Q: The target is an SMI1/KNR4 family protein from bacteria.

Target sequence: MSIFWEKLLSVCSSDISSEKGQKVPAAFHDYPLVEDLINLLNKRNGFYGFESALHVFSVETDGEEIGLIDWNDNSLWIDCYDDLARNAIFFAEDVFGGQFCIKKDGIYTFDPETGSFDYLAPDINEWCKNILEDYQVLTGYPLANAWQKKYGSIPAGYRLAPKIPFVVGGKYEPDNLYLEKSTVAMKARAHIALQIRDVPDGSNIQLTLK

Starting minibinder sequence: MKTFQQYLEEFLERVERDIKAGRVRSLEDLDREARRFLEFLRERGFKVDEKYDYLWPVLKGLRKVWRKVKR

The predicted pose of the binder on its target:
């Protein structure tokens, strides 16, 4: 039943942190699935996959690598979303800084431009299965690959942010993407998400036709 | 003429019905539907030959509908 996380780890980077024997942080006690996450992180404490397209946080911060505990400190970026980003433990991200997170009833994606959660999987093992089966869509790997071939490696603590936000018609192409510190990118996009929340017919904007 | 967003919404609504009816049953089926939709758009003059320019929002929308129905 747990074979998918072993398969995922087999195609991902070495651990970000060498620390082992991590326990469920007290702040996350109310989220049953965090125990499964910590078990995964005790096998490999933070890692990248698919040429940096997937980033799974180490438990604790390690130099420029922000860890799970600090990433989920409300003051880092979560408060910038008012109540939109509450009640979740953000544990991984795609190349654009889209988040994977634990809620009380399962694993969700979080869209930083809209502040919306979408259900993804019932547990960590099924999340790993979904990533393995669908990583090109779930992580943004093709754009991560194309961008890095053109502009160089994405450093620790950075993601690719759109120059023109996707929600207002920004294109999914390397020329619309730039390096930004992950925290700065999340704070900036919170302003977009709050504006969309306040628009009565503010459906997420799909790509603009060309 | 309808915009890309209008066509996409109609397409996703149709696919949602097809999933509920058992006509679309897998990620492979969703990818096939995406290719058909892009060809439909191309026939209407949309420039859909860029790598992920149109493909990604279509694929993401299909995944959202799939998970909504399958949950």
């Amino acid at each position: 039943m747990s074979i998918f996380w072993e398969k995922l780890l087999s195609v991902c980077s070495s651990d970000i942190s060498s620390e082992k024997g991590q326990k469920v942080p007290a702040a996350f006690h109310d989220y049953p699935l965090v125990e499964d996450l910590i078990n995964l992180l005790n096998k490999r404490n933070g890692f990248y996959g698919f040429e940096s397209a997937l980033h799974v946080f180490s438990v604790e911060t390690d130099g420029e690598e922000i860890g799970l505990i600090d990433w989920n400190d409300n003051s880092l970026w979560i408060d910038c979303y008012d109540d939109l980003a509450r009640n979740a433990i953000f544990f991984a991200e795609d190349v654009f800084g889209g988040q994977f997170c634990i809620k009380k009833d399962g694993i969700y994606t979080f869209d930083p431009e809209t502040g919306s959660f979408d259900y993804l999987a019932p547990d960590i093992n099924e999340w790993c299965k979904n990533i393995l089966e669908d990583y090109q869509v779930l992580t943004g790997y093709p754009l991560a690959n194309a961008w890095q071939k053109k502009y160089g490696s994405i450093p620790a603590g950075y993601r690719l942010a759109p120059k023109i936000p996707f929600v207002v018609g920004g294109k999914y192409e390397p020329d619309n993407l730039y390096l930004e510190k992950s925290t700065v990118a999340m704070k900036a996009r919170a302003h977009i998400a709050l504006q969309i929340r306040d628009v009565p017919d503010g459906s997420n904007i799909q790509l603009t036709l060309k | 003429m309808k915009t890309f967003q209008q066509y996409l919404e109609e397409f996703l609504e149709r696919v949602e019905r097809d999933i509920k009816a058992g006509r679309v049953r897998s990620l492979e089926d969703l990818d096939r539907e995406a290719r058909r939709f892009l060809e439909f758009l191309r026939e209407r003059g949309f420039k859909v030959d860029e790598k992920y320019d149109y493909l990604w929002p279509v694929l993401k929308g299909l995944r959202k509908v799939w998970r909504k129905v399958k949950r």

A: Every structure and binding effect discussed here is computed, and none is measured.

Q: What does F46→Y do, at a binder loop position with no steady target contact?

A: The prediction is essentially unchanged, so the starting design remains the reference, the best design so far, on which each candidate is built and judged. The tyrosine finds no lasting partner either. Elsewhere, binder W56 gains a hydrogen bond to the backbone of target V137, without evident benefit.

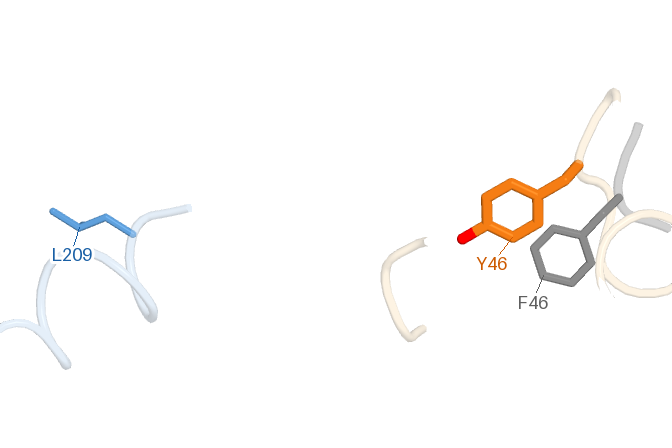
Binder F46→Y with target L209; close-ups show the old side chain in gray, the new one in orange and target residues in blue. Only one of the repeated predictions is pictured each time, with dashes for its possible hydrogen bonds; the discussion ignores those that don't recur across predictions.

Q: And K2→A, in a binder loop where the lysine has no regular partner on the target?

A: The predicted effect is neutral, and K2 stays. Alanine also remains out of the interface, which probably makes the lost charge unimportant. The same hydrogen bond from binder W56 to target V137 appears.

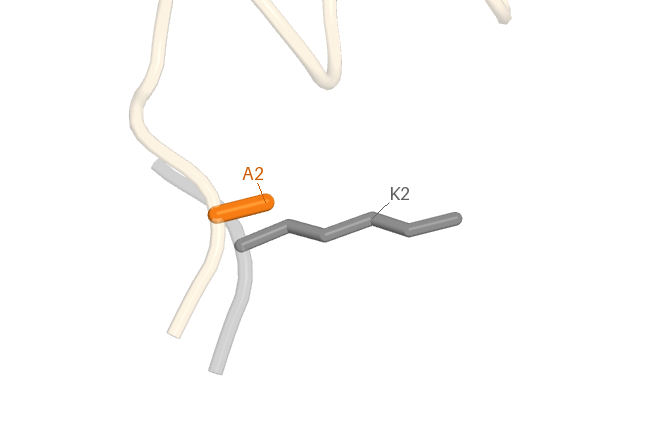
Binder K2→A, with no target residue near enough to draw.

Q: What about R63→H + R71→H? In the binder's third helix, R63 forms a salt bridge with target D134 and rests against V137. Loop residue R71 pairs with target D105, hydrogen-bonds to Y108 and lies against Y119.

A: This candidate comes out far behind in the prediction, so both arginines stay. It cannot be placed reliably on the target, leaving its contacts unknown. Histidine is shorter and mostly uncharged, so it plausibly fails to sustain the salt bridges, but the two replacements cannot be judged separately.

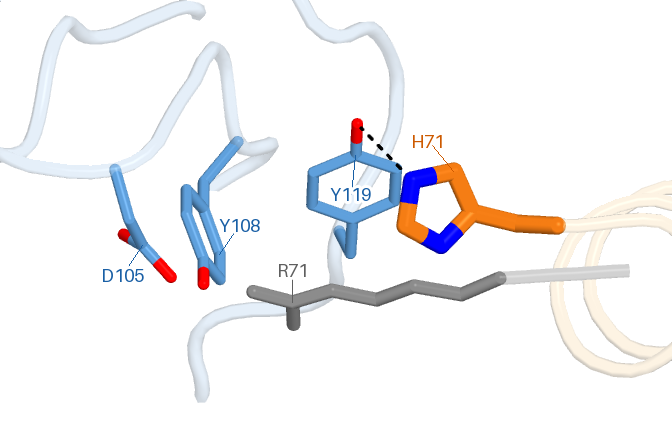
Binder R71→H with target D105, Y108 and Y119.

Q: How does T3→I + K47→Y fare? Neither binder loop residue consistently touches the target.

A: The predicted effect is negative, and the pair is dropped. The binder's position on the target becomes uncertain, and the contacts offer no explanation or way to blame one replacement.

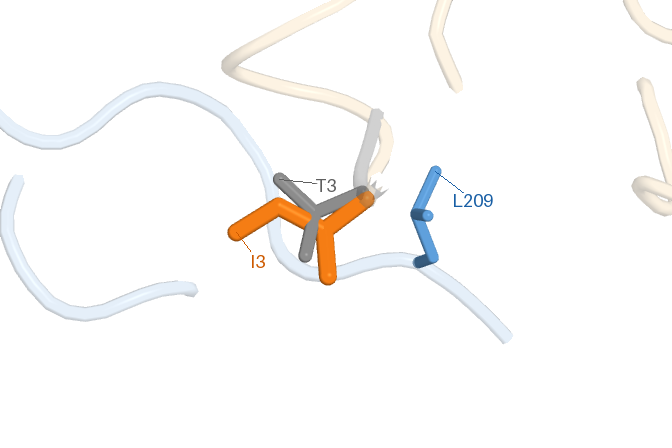
Binder T3→I with target L209, the candidate overlaid on the reference's pose.

Q: What happens with Y54→D + W56→M in the third helix? Binder Y54 has no stable contact, while W56 sits against target F96, G140 and Y172.

A: The modelled interface improves greatly, and this becomes the reference. The binder shifts: D54 forms a salt bridge with target K171, and M56 nestles against target V137, P142 and Y172. Binder Y52 reaches target A146, while binder D53 makes a backbone-to-backbone hydrogen bond with target Y172 but approaches the like-charged E173. A new charge pair and a slimmer, flexible hydrophobic side chain may seat the helix better, though neither replacement can be credited alone.

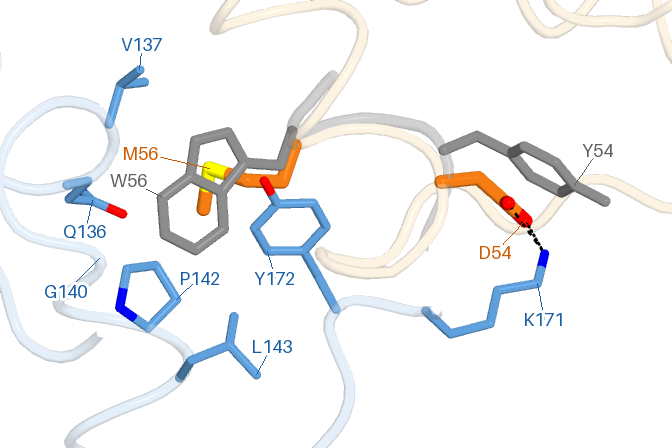
Binder Y54→D + W56→M with target Q136, V137, G140, P142, L143, K171 and Y172.

Q: What does R71→Q do, where the arginine engages target D105, Y108 and Y119?

A: It comes out behind in the prediction, so R71 stays. Glutamine still lies against Y119 but loses the salt bridge to D105 and the hydrogen bond to Y108. It probably lacks the necessary charge and reach.

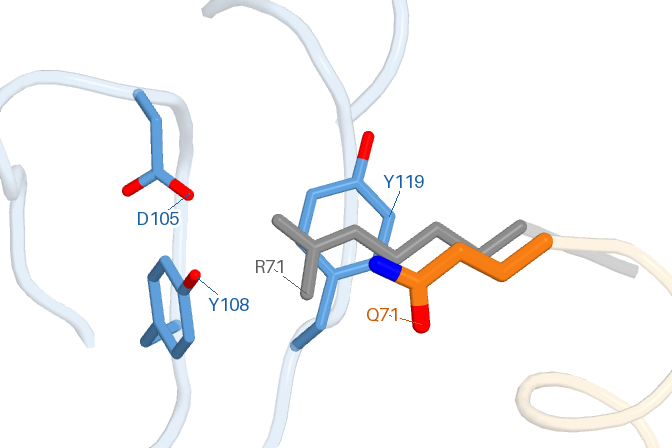
Binder R71→Q with target D105, Y108 and Y119.

Q: And D53→A? This binder aspartate touches target K171, bonds through its backbone to Y172 and sits near E173.

A: The predicted effect is positive, and A53 joins the reference. Alanine keeps the K171 contact and the backbone hydrogen bond, which needs no particular side chain. The likely gain is relief from repulsion by E173, perhaps helped by alanine's preference for helices.

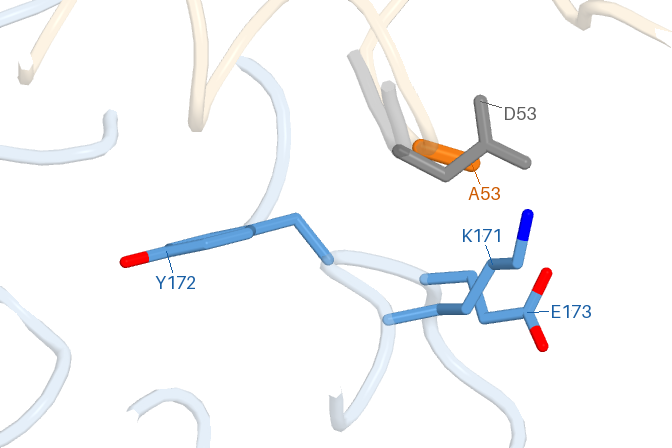
Binder D53→A with target K171, Y172 and E173.

Q: Binder L59, in the third helix, leans on target V137. What follows from L59→T?

A: The modelled interface deteriorates sharply, and leucine is retained. Threonine only grazes V137. Its side chain branches right beside the backbone, which tends to suit helices poorly and may disturb the local fit.

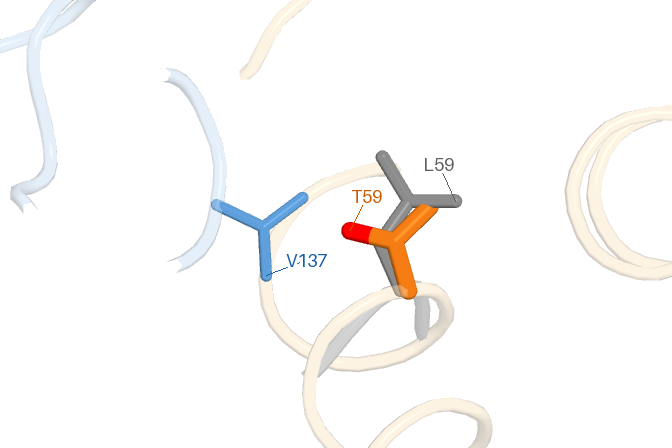
Binder L59→T with target V137.

Q: What about L59→K, at that same contact with target V137?

A: This one comes out about level, leaving the reference as it is. Lysine maintains the contact, presumably through the hydrocarbon part of its side chain, while binder Y52 trades target P142 for E173 and P174. Leucine itself appears dispensable.

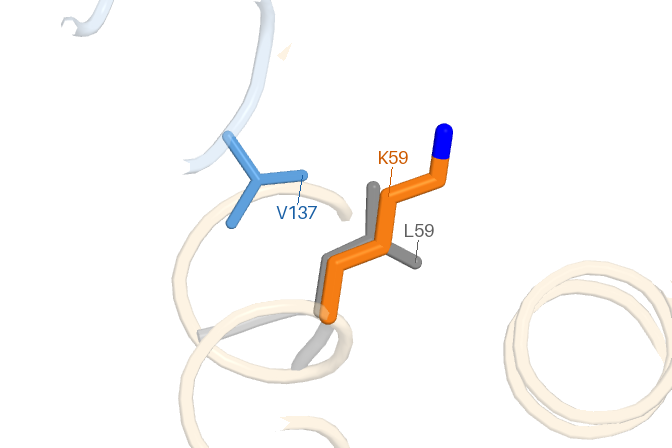
Binder L59→K with target V137.

Q: Further along the helix, binder R67 touches target L120. What does R67→Y do?

A: The candidate comes out far ahead in the prediction and becomes the reference. Tyrosine fits against target L120, N130 and L138 and hydrogen-bonds to D134. Binder L27 also gains contact with target E133. The ring probably fills a partly hydrophobic patch better than arginine, while its hydroxyl satisfies the polar edge.

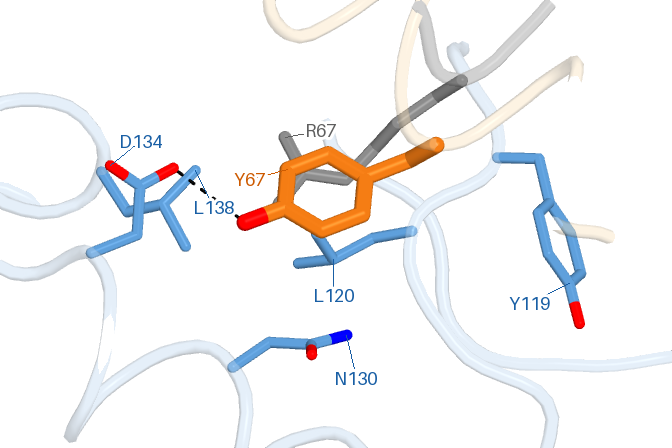
Binder R67→Y with target Y119, L120, N130, D134 and L138.

Q: How about Y67→L, replacing the tyrosine that meets target L120, N130, L138 and D134?

A: The predicted effect is strongly negative, so Y67 stays. Leucine holds on to L120 alone, and binder L27 loses target E133. Hydrophobicity by itself seems insufficient without the ring's reach or its hydroxyl.

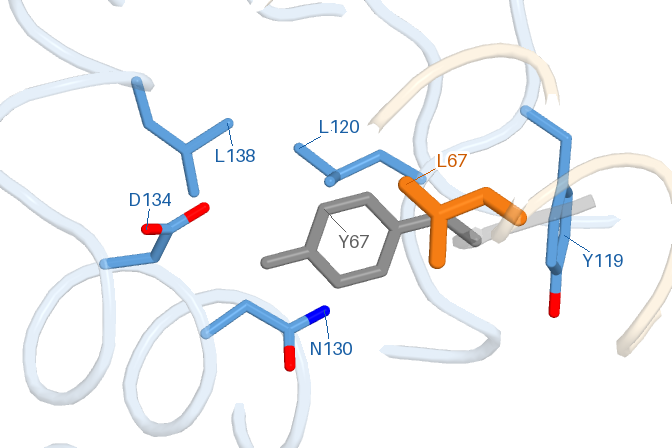
Binder Y67→L with target Y119, L120, N130, D134 and L138.

Q: And V24→I, at a binder loop residue with no persistent target contact?

A: Little changes in the prediction, and valine is kept. Isoleucine makes no lasting contact either, so its extra carbon apparently adds nothing to the interface.

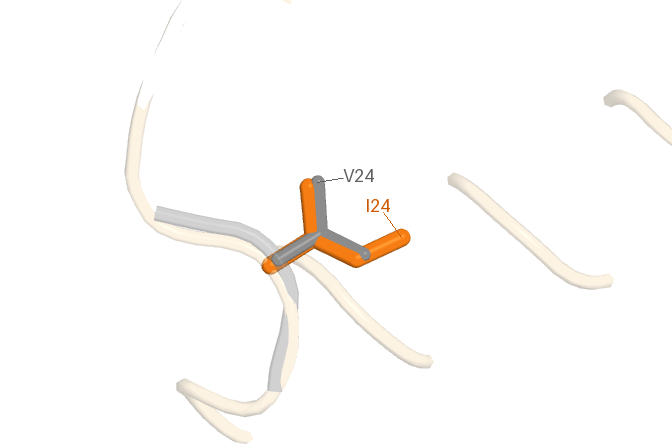
Binder V24→I, with no target residue near enough to draw.

Q: What does L59→S do, where leucine still rests on target V137?

A: The modelled interface holds about steady, and the reference keeps L59. Serine still touches V137. Binder Y52 exchanges target P142 and its hydrogen bond to Q136 for A146, E173 and P174, and binder D54 loses its close packing with target K171. Since small, polar serine is tolerated, threonine's trouble in the earlier reference more likely reflects branching than size or polarity.

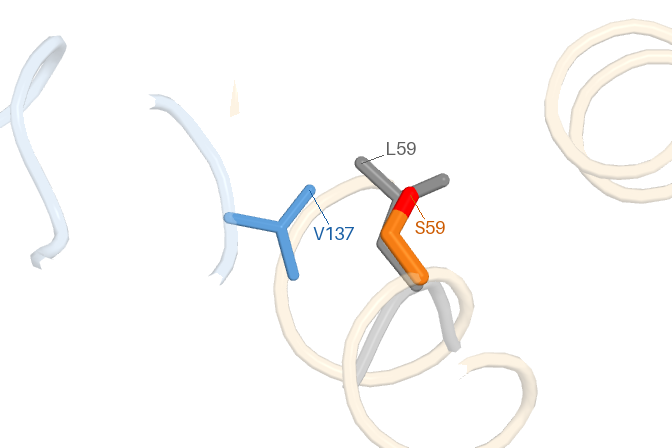
Binder L59→S with target V137.

Q: What about L27→F + R71→K? Binder L27, in the second helix, touches target E133 and D134, and binder R71 still engages target D105, Y108 and Y119.

A: The pair comes out behind in the prediction and is not carried forward. Both new residues keep the old contacts, including the salt bridge and hydrogen bond, so the contacts do not explain the loss. Phenylalanine's bulk or lysine's smaller charged group could be responsible.

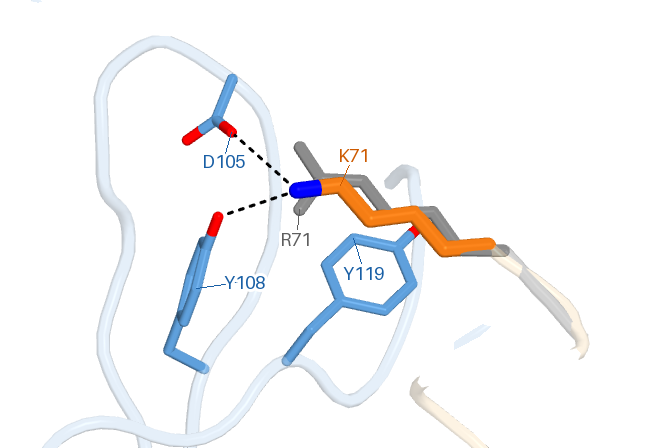
Binder R71→K with target D105, Y108 and Y119.

Q: Binder R63 lies against target D134 and V137, forming a salt bridge with the aspartate. How does R63→L fare?

A: The modelled interface deteriorates, and arginine stays. Leucine touches target D134, V137 and L138 but cannot form the salt bridge. Binder K60 gains target V137, while binder Y67 loses target L138, Y52 its hydrogen bond to target Q136, and D54 its packing with target K171. The missing charge pair probably matters, and leucine may also compete with Y67 for space.

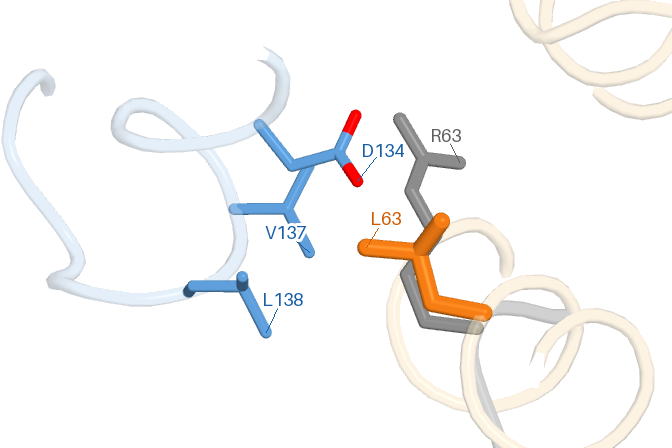
Binder R63→L with target D134, V137 and L138.

Q: And Y67→E, where the ring covers target L120, N130 and L138 and the hydroxyl bonds to D134?

A: This falls far behind in the prediction, so tyrosine is retained. Glutamate touches only L120, binder L27 loses target E133, and binder D54 no longer sits snugly against target K171. A carboxylate is probably a poor match for hydrophobic surface beside the acidic D134.

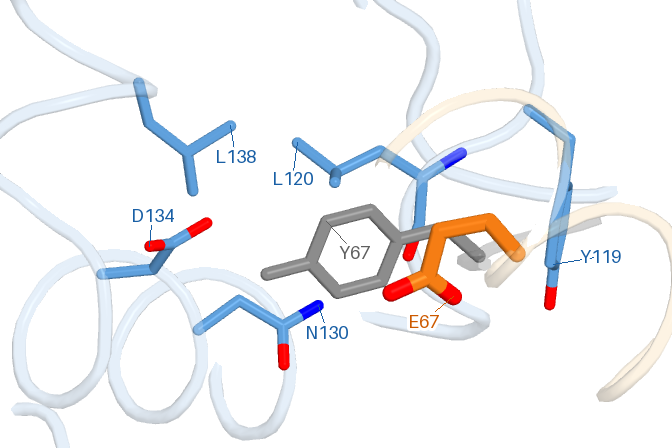
Binder Y67→E with target Y119, L120, N130, D134 and L138.

Q: What does L59→E do at the leucine's contact with target V137?

A: The predicted effect is roughly neutral, and the reference is unchanged. Glutamate still meets V137, although binder M56 loses that contact. Binder Y52 gives up its hydrogen bond to target Q136 and gains A146, E173 and P174. Position 59 seems to accept either charge, perhaps because a long side chain can point its tip toward water.

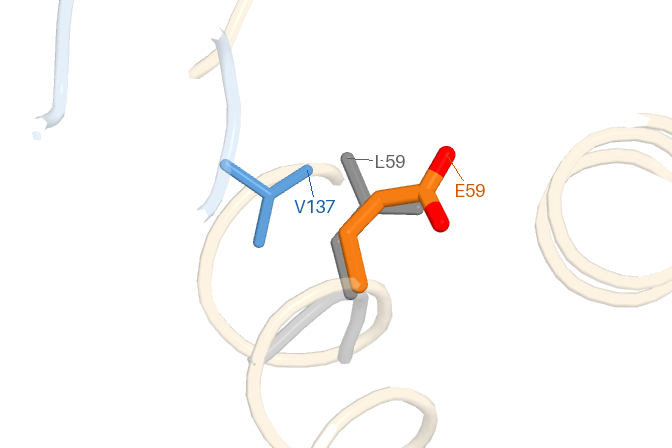
Binder L59→E with target V137.

Q: And Y52→I? This third-helix tyrosine hydrogen-bonds to target Q136 and rests on P142 and L143.

A: The candidate is about even with the reference, which keeps Y52. Isoleucine preserves the P142 and L143 contacts without the hydrogen bond. Binder M56 gains target P142, while binder A53 loses its backbone bond to target Y172. Hydrophobic contact may be most of what position 52 supplies.

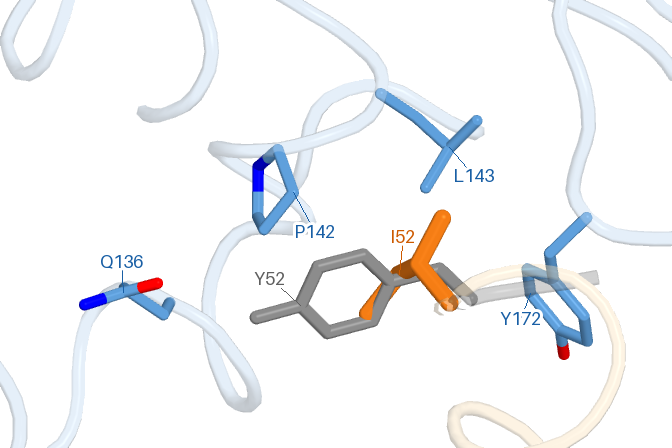
Binder Y52→I with target Q136, P142, L143 and Y172.

Q: Which design is best overall?

A: The one carrying D53→A + Y54→D + W56→M + R67→Y. It comes out far ahead of the start in the prediction, with a confidently modelled interface.

Its sequence: MKTFQQYLEEFLERVERDIKAGRVRSLEDLDREARRFLEFLRERGFKVDEKYADLMPVLKGLRKVWYKVKR

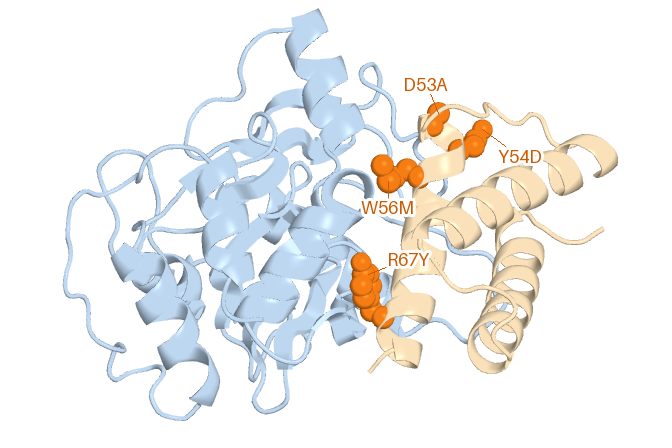
The whole final complex, with the target pale blue, the binder pale orange and side chains that differ from the start as orange spheres.

Q: So what does this target want from a binder?

A: The predictions favor an interface carried by the third helix and the loop after it. At binder position 67, they favor tyrosine, which spans target L120, N130 and L138 and bonds to D134. They favor arginine at 63 and 71, facing target D134 and D105. Binder K60 and K64 add modelled salt bridges to target D94 and D118, though neither position is varied.

Near target K171 and Y172, they favor aspartate at 54 together with methionine at 56, and small, neutral alanine at 53. Position 52 accepts tyrosine or isoleucine, and 59 accepts leucine, lysine, serine or glutamate.

They disfavor an acid at 53 beside target E173, threonine at 59, leucine or glutamate at 67, and loss of the positive charge at 63 or 71. The loop replacements outside the interface bring no predicted gain and can carry a cost.